# Side-chain changes in a helical minibinder against a DUF306 domain-containing protein

The target, a DUF306 domain-containing protein or one domain of it: MIRQLTLYVLISILFAAAGCSSTTFGNHETMEPPDESLINTYWKLVRLDGAPIIAQENFREAHMVLHQDASRLAGATGCNTLMGSYQVENEHIAFNQVAATKRACPVPQMETERTFLAALKQATAWRVEGARLVLSSDNNEPLASFEAVHLY

The starting binder, 93 residues long: NPHRRRIREQLRRLVQQLRRQRQVVRRQHRQRQAGMPPEEARATIQTEKIVAETLADELQFGKEQVGDDKEAQRLVREGEQILAEIRQTIAAG

Here is the predicted structure of the unmutated complex.
């Protein structure tokens, strides 16, 4: 289900040198991979403000899940438990009551937490393409991007 | 690309977070029993409930994702036990 996003991304990276890989590389008959559901998906945070997230060995990875039940936002900031709620209408999203528990962490984890919380508070739009979710501001500036993580 | 090993690691860290929260909830319970003002006591209970529900959501989501992974299943059961202790302490006031 998700594996074809990776192939899709690889094709887009190739600068089209020969064009051969973009024309018939295995996926000619298969449709593009279906988009992951925004709701009830484990969204691993991979970029904030265009910068990649570097995982820290002894901390929970930064992520979120948008639970259908009570429209609850839950996850981890990379340091603390992330909580809140959300509203989705078409391509628009708003996060409300965004907060985290208050354990102190080293500066890199605290910076990730601060920026992640700010991105959620500023987000107004979402887009899923395959296994990739991007949250954007009103002017389509990307704030954060996520990768879906599945067991299957 | 299956991420089962990553999910197990995140479950271990979730269990650690549940253990830390159990300590927070137990400490606040003792403070309430030692004469915390009623309005403050009510606020700490409300906060504890919100944090517990958030951790419960994460644990339930993990439970639904573990499939036949026995180590992940064990971690979920441990988390459920700790969450039950947290909820019992919150209910005690």
């Amino acid at each position: 289900m998700i594996r074809q996003l990776t192939l899709y991304v690889l094709i887009s990276i190739l600068f089209a040198a020969a064009g051969c890989s973009s024309t018939t590389f295995g996926n000619h008959e298969t449709m593009e991979p279906p988009d992951e559901s925004l709701i009830n998906t484990y969204w691993k945070l991979v970029r904030l403000d265009g910068a990649p997230i570097i995982a820290q060995e002894n901390f929970r990875e930064a992520h979120m899940v948008l639970h259908q039940d009570a429209s609850r936002l839950a996850g981890a900031t990379g340091c603390n438990t992330l909580m809140g709620s959300y509203q989705v209408e078409n391509e628009h999203i708003a996060f409300n009551q965004v907060a985290a528990t208050k354990r102190a962490c080293p500066v890199p984890q605290m910076e990730t937490e601060r920026t992640f919380l700010a991105a959620l508070k500023q987000a107004t739009a979402w887009r899923v393409e395959g296994a990739r979710l991007v949250l954007s501001s009103d002017n389509n500036e990307p704030l954060a991007s996520f990768e879906a993580v599945h067991l299957y | 690309n299956p991420h089962r090993r990553r999910i197990r690691e995140q479950l271990r860290r979730l269990v650690q977070q549940l253990r830390r929260q159990r300590q927070v909830v137990r400490r606040q319970h003792r403070q309430r029993q030692a004469g915390m003002p009623p309005e403050e006591a009510r606020a700490t209970i409300q906060t504890e409930k919100i944090v517990a529900e958030t951790l419960a959501d994460e644990l339930q989501f993990g439970k639904e994702q573990v499939g036949d992974d026995k180590e992940a299943q064990r971690l979920v059961r441990e988390g459920e036990q700790i969450l039950a202790e947290i909820r019992q302490t919150i209910a005690a006031g």

The site is a patch of β-strands bordered by loops. The binder's helix 2 lies across the strands, meeting target His63, Val65, His67, Arg72, Ala74, Gly75, Thr81 and Met83. Helix 1 mostly faces the loops, including target Tyr42, Asn58 through Glu61, Arg103 and Leu151.

All structures and binding outcomes here are computed, and none has been measured. Each round changes the running best binder and is judged against it.

## Round 1: Gln65→Arg

With Gln65→Arg, the modelled complex seems more tightly bound. Gln65, on helix 2, rests against target Leu151, whereas the arginine only grazes target Asn40 and Tyr152. Such light contacts do not explain the gain. Arg65 is carried forward.

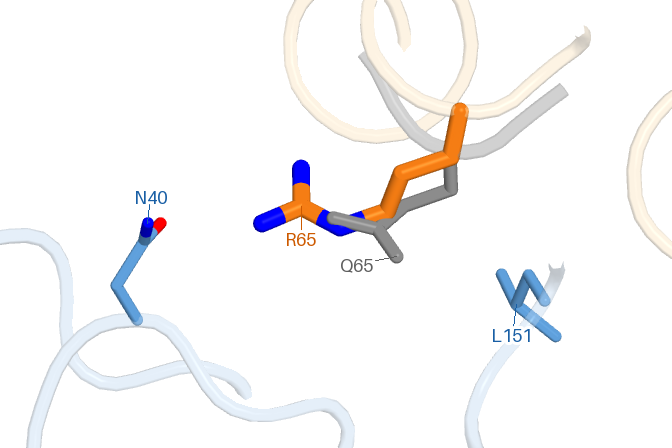
Gln65→Arg near target Asn40 and Leu151, with the old side chain gray, the new one orange and target residues blue. The close-ups each come from a single predicted structure, whose polar contacts are dashed; the discussion ignores those that don't recur across predictions.

## Round 2: Ala84→Arg + Ala92→Ser

Ala84→Arg + Ala92→Ser is predicted to leave the binder holding the target about as tightly. Both positions are on helix 3 and make no lasting contact with the target before or after, which probably explains the indifference. The alanines stay.

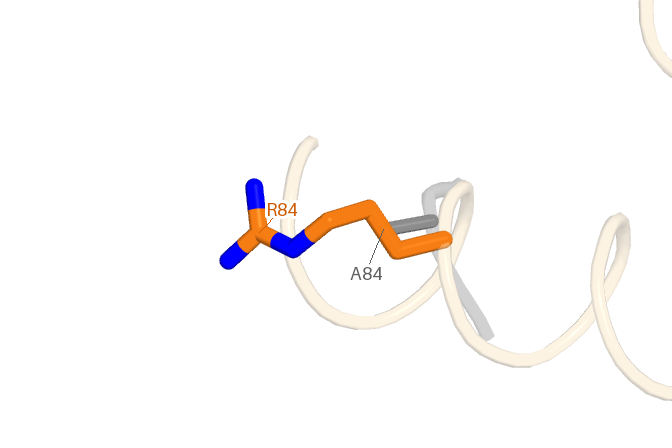
Ala84→Arg, with no target residue near enough to draw.

## Round 3: Arg65→Lys

The Arg65→Lys change seems to hurt predicted binding badly. Arginine brushes target Asn40 and Tyr152, but with lysine the binder cannot be placed reliably. Since both are positively charged, charge alone is unlikely to be what this position rewards.

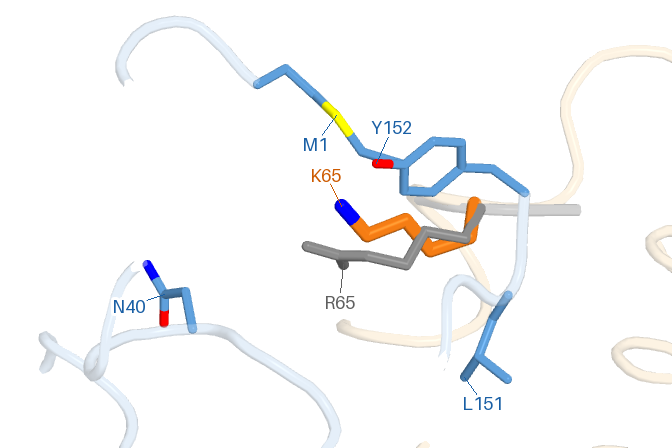
Arg65→Lys near target Asn40, Leu151 and Tyr152.

## Round 4: Arg65→Val

According to the structural model, Arg65→Val greatly decreases binding. A short, branched side chain replaces the one reaching toward target Asn40 and Tyr152, and no convincing complex emerges. Arginine outranks glutamine, lysine and valine here, perhaps through its reach and flat guanidinium group, and it stays.

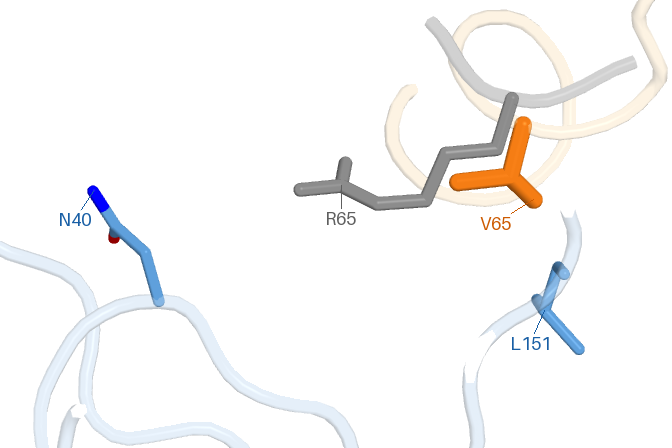
Arg65→Val near target Asn40 and Leu151.

## Round 5: Arg20→His + Asp57→Asn

Arg20→His + Asp57→Asn leaves the predicted hold on the target far looser than that of the running best. Arg20, on helix 1, lies against target Arg103 despite their like charges. Asp57, on helix 2, touches target His67 and forms a salt bridge with target Arg72.

The variant's placement is too uncertain to show new contacts. Neutral asparagine cannot keep the salt bridge, which is a plausible cause, but neither change is tested alone. Both are dropped.

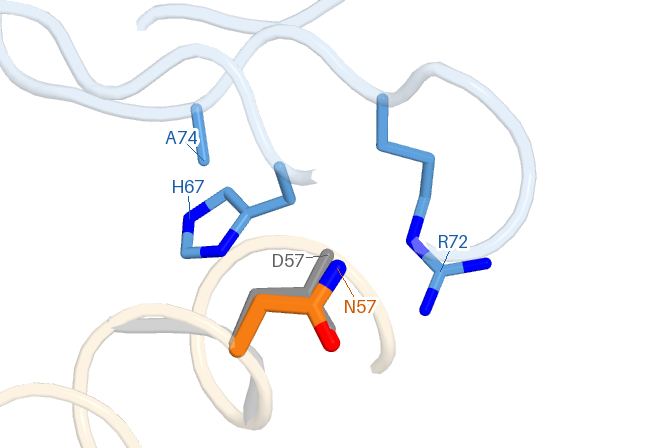
Asp57→Asn, superposed on the earlier design's pose, with target His67, Arg72 and Ala74.

## Round 6: Gln10→Ile

The computed outcome of Gln10→Ile is a large improvement in engagement of the target. Gln10, on helix 1, hydrogen-bonds to target Tyr42, while isoleucine nestles against both Tyr42 and Leu151. An aromatic ring and a leucine offer a largely nonpolar surface, and covering it is probably worth more than a hydrogen bond that water could also supply.

The gain comes despite losses along the helix: binder Arg6 leaves target Val149, binder Arg13 leaves target Phe59, and binder Gln17 loses its hydrogen bond to target Thr81. Ile10 joins Arg65 in the running best.

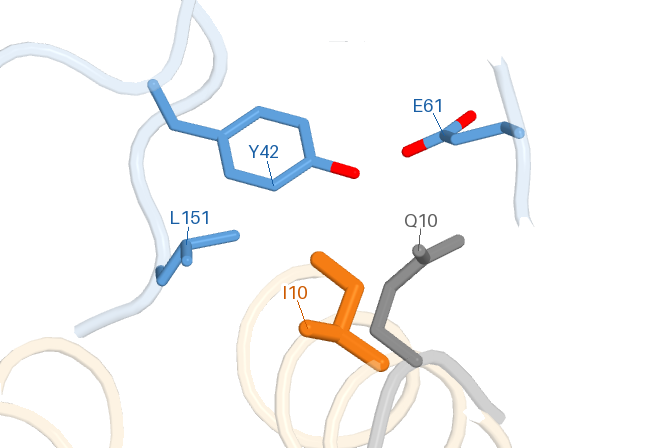
Gln10→Ile with target Tyr42, Glu61 and Leu151.

## Round 7: Arg13→Gln + Glu58→Asn

With Arg13→Gln + Glu58→Asn, the modelled complex seems much more loosely bound. Arg13, on helix 1, leans on target Asn58. Glu58, on helix 2, is more involved with the target, pairing with Arg60, hydrogen-bonding to His63 and lying over Gly75.

The variant has no dependable binding geometry. Asparagine lacks glutamate's charge and length, so position 58 is the likelier culprit, although the two effects cannot be separated. Neither change is kept.

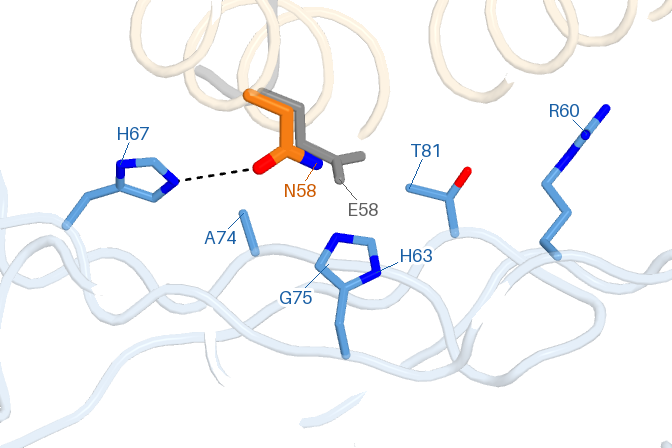
Glu58→Asn among target Arg60, His63, Gly75 and their neighbours.

## Round 8: Phe61→Leu

Phe61→Leu is expected to leave the binder gripping the target far less tightly. From helix 2, the Phe61 ring covers target Asn40, Thr41, Tyr42, Val65, His67 and Leu151, linking the strands to the loops. With leucine, the binder's position becomes uncertain. Hydrophobicity alone seems insufficient, and the patch may need the breadth of a ring. Phe61 remains.

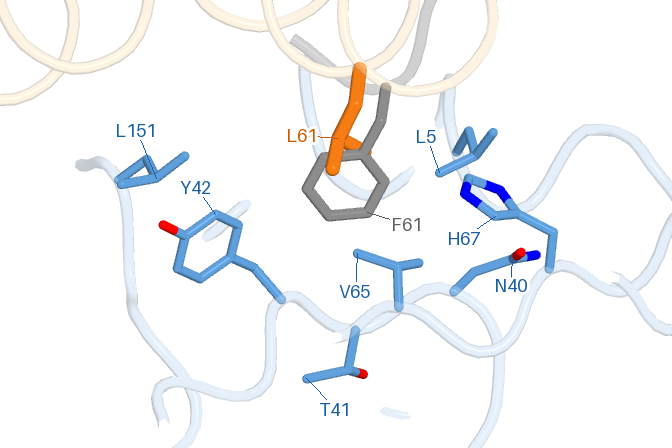
Phe61→Leu with target Asn40, Thr41, Tyr42, Val65, His67 and Leu151.

## Round 9: Arg6→Tyr + Ile10→Glu

The Arg6→Tyr + Ile10→Glu change seems to hurt computed binding severely. Arg6, on helix 1, forms a salt bridge with target Glu61, though it also sits near the target's positive Lys44. Tyrosine instead hydrogen-bonds to Glu61 and lies against it and target Val149 and Leu151. Glu10 gives up isoleucine's packing for a hydrogen bond to target Tyr42, bringing its negative charge close to Glu61.

Elsewhere, binder Gln17 gains hydrogen bonds to target Arg60 and Thr81, while binder Arg13 leaves target Asn58. The added bonds presumably cannot offset the lost isoleucine packing and the poorer charge match, but neither change can be blamed alone. Both are discarded.

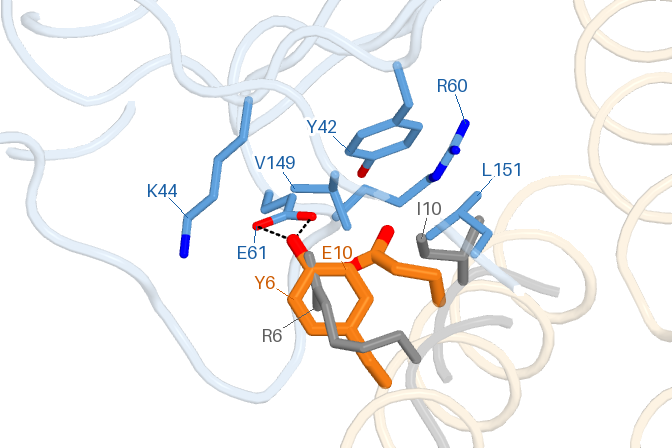
Arg6→Tyr + Ile10→Glu with target Tyr42, Lys44, Glu61, Val149 and Leu151.

## Round 10: Val51→Gln

According to the structural model, Val51→Gln sharply decreases binding. Either side chain at this helix 2 position meets target Met83 and Thr101, so the contacts alone do not account for the loss. A polar amide may be costly to bury against methionine. Val51 is retained.

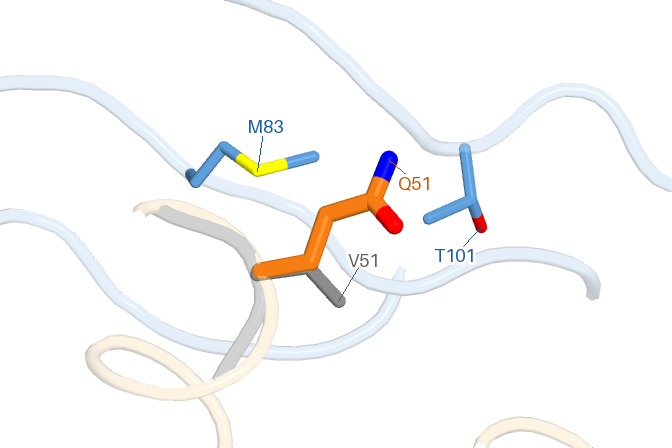
Val51→Gln beside target Met83 and Thr101.

## Round 11: Leu55→Phe

Leu55→Phe leaves the binder's predicted hold much looser. In the running best, Leu55 on helix 2 only skims target Arg60 and Thr81, and phenylalanine makes fuller contact with Thr81. That offers no clear explanation, though the larger ring might disturb how the helix seats. Leu55 stays.

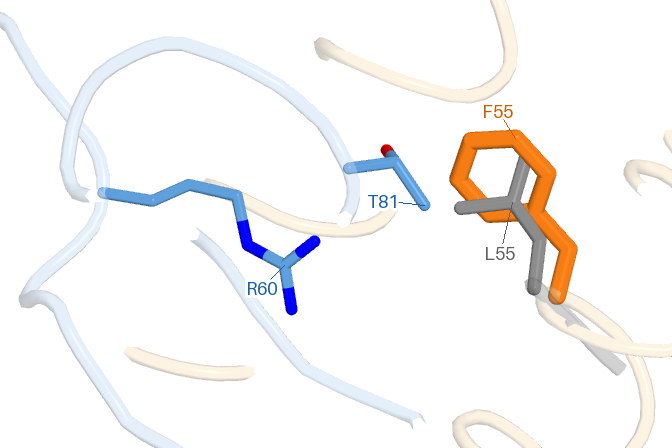
Leu55→Phe beside target Arg60 and Thr81.

## Round 12: Glu58→Trp

The predicted outcome of Glu58→Trp is a large loss of engagement. No trustworthy arrangement of the complex results. Tryptophan cannot replace the salt bridge to target Arg60, and may be too bulky beside target His63 and Gly75. Together with round 7, this suggests a need for glutamate's carboxylate, and Glu58 is kept.

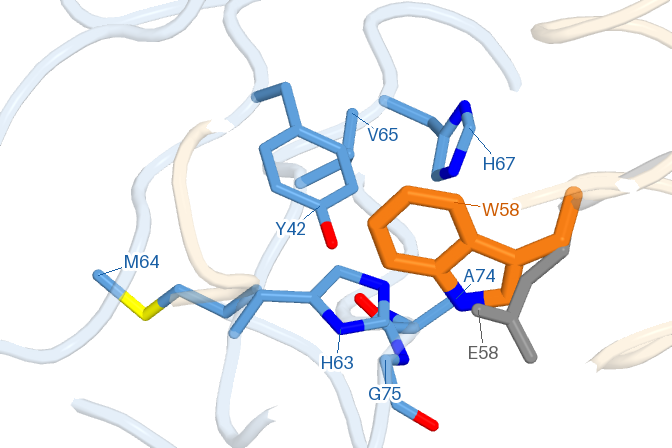
Glu58→Trp, superposed on the earlier design's pose, with target His63, Val65, His67, Ala74 and Gly75.

## Round 13: Val51→Thr

With Val51→Thr, the modelled complex seems far more loosely bound, and the binder has no well-defined placement. Threonine nearly matches valine in shape, but swaps a methyl for a hydroxyl in the side chain that faces target Met83 and Thr101. Since glutamine also fares badly, polarity is the likely common problem. Valine stays.

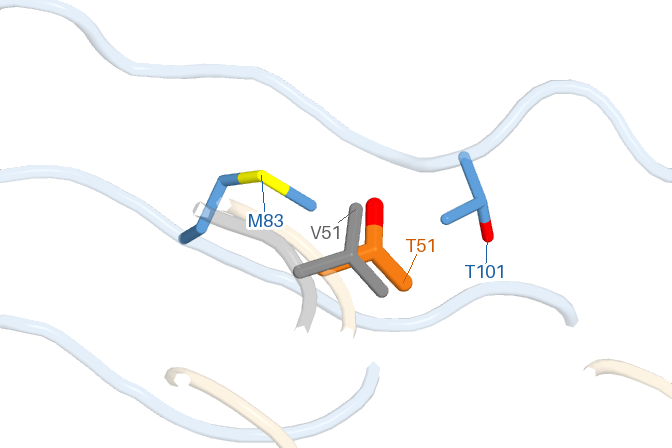
Val51→Thr beside target Met83 and Thr101.

## Round 14: Arg13→Leu + Glu53→Gln

Arg13→Leu + Glu53→Gln is predicted to leave the binder holding the target more tightly. Leu13 keeps arginine's contact with target Asn58 and adds target Arg60, where an uncharged neighbour may be more welcome. On helix 2, Glu53 scarcely reaches target Arg72, whereas Gln53 settles against it.

Binder Arg6 also regains target Val149, while binder Asp57 loses its packing against Arg72 but keeps the salt bridge. The credit cannot be divided between the changes, and both enter the running best.

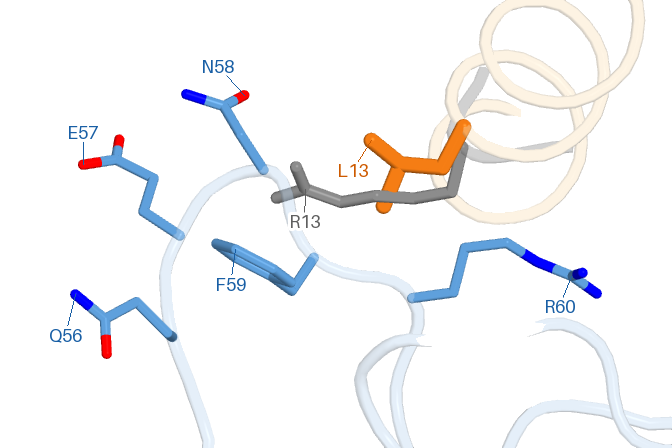
Arg13→Leu beside target Gln56, Glu57, Asn58, Phe59 and Arg60.

## Round 15: Gln17→Glu

The Gln17→Glu change seems to do essentially nothing to predicted binding. Gln17, on helix 1, lightly touches target Arg60, Thr81 and Arg103. Glutamate lies against Arg60 and hydrogen-bonds to Thr81, but the cost of stripping water from its charge may cancel the benefit. Gln17 remains.

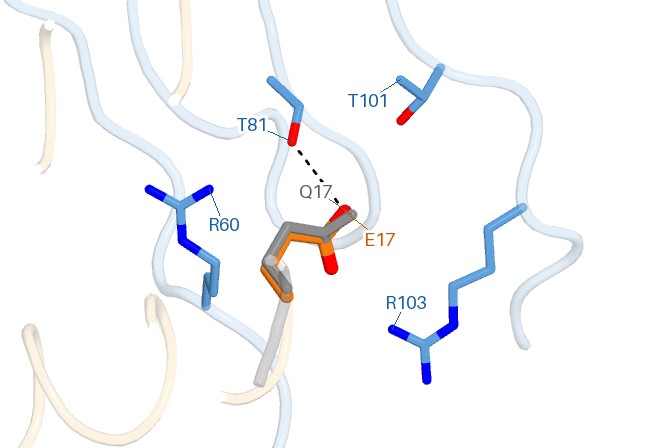
Gln17→Glu with target Arg60, Thr81, Thr101 and Arg103.

## The final design

The best design overall comes from round 14. It carries Gln10→Ile + Arg13→Leu + Glu53→Gln + Gln65→Arg and is predicted to bind far better than the start, with a confidently modelled interface.

Its sequence: NPHRRRIREILRLLVQQLRRQRQVVRRQHRQRQAGMPPEEARATIQTEKIVAQTLADELQFGKERVGDDKEAQRLVREGEQILAEIRQTIAAG

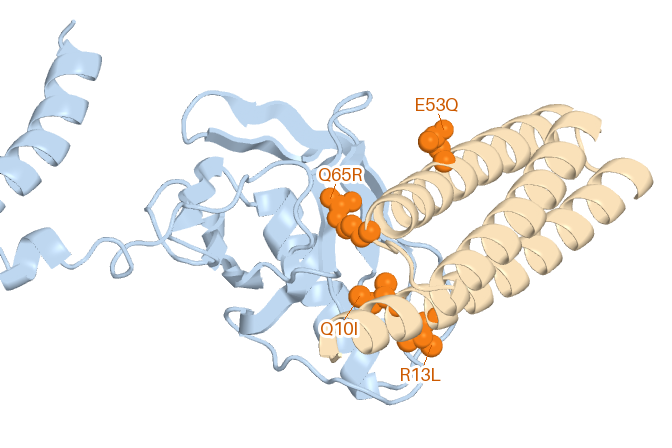
The whole final complex, with the target pale blue, the binder pale orange and side chains that differ from the start as orange spheres.

## What this target wants from a binder

On helix 2, the predictions favor an aromatic ring at 61 over target Tyr42, Val65 and His67, glutamate at 58 for target Arg60 and His63, and a small nonpolar residue at 51 against target Met83. Binder Ile50 and Thr54 also cover Met83, though neither is varied. Arginine is preferred at 65, where it ends up against target Leu151. Aspartate at 57 looks worth keeping for target Arg72, on the evidence of a paired change.

On helix 1, they favor a hydrophobic residue at 10 against target Tyr42 and Leu151, and probably arginine at 6 opposite target Glu61. Leucine at 13 and glutamine at 53 are supported only as a pair.

The predictions argue against polar residues at 51, phenylalanine at 55, leucine at 61, lysine or valine at 65, and removing the acid at 58. Extra hydrogen bonds do not reliably improve computed binding, so they are a poor reason to give up nonpolar packing or an existing salt bridge.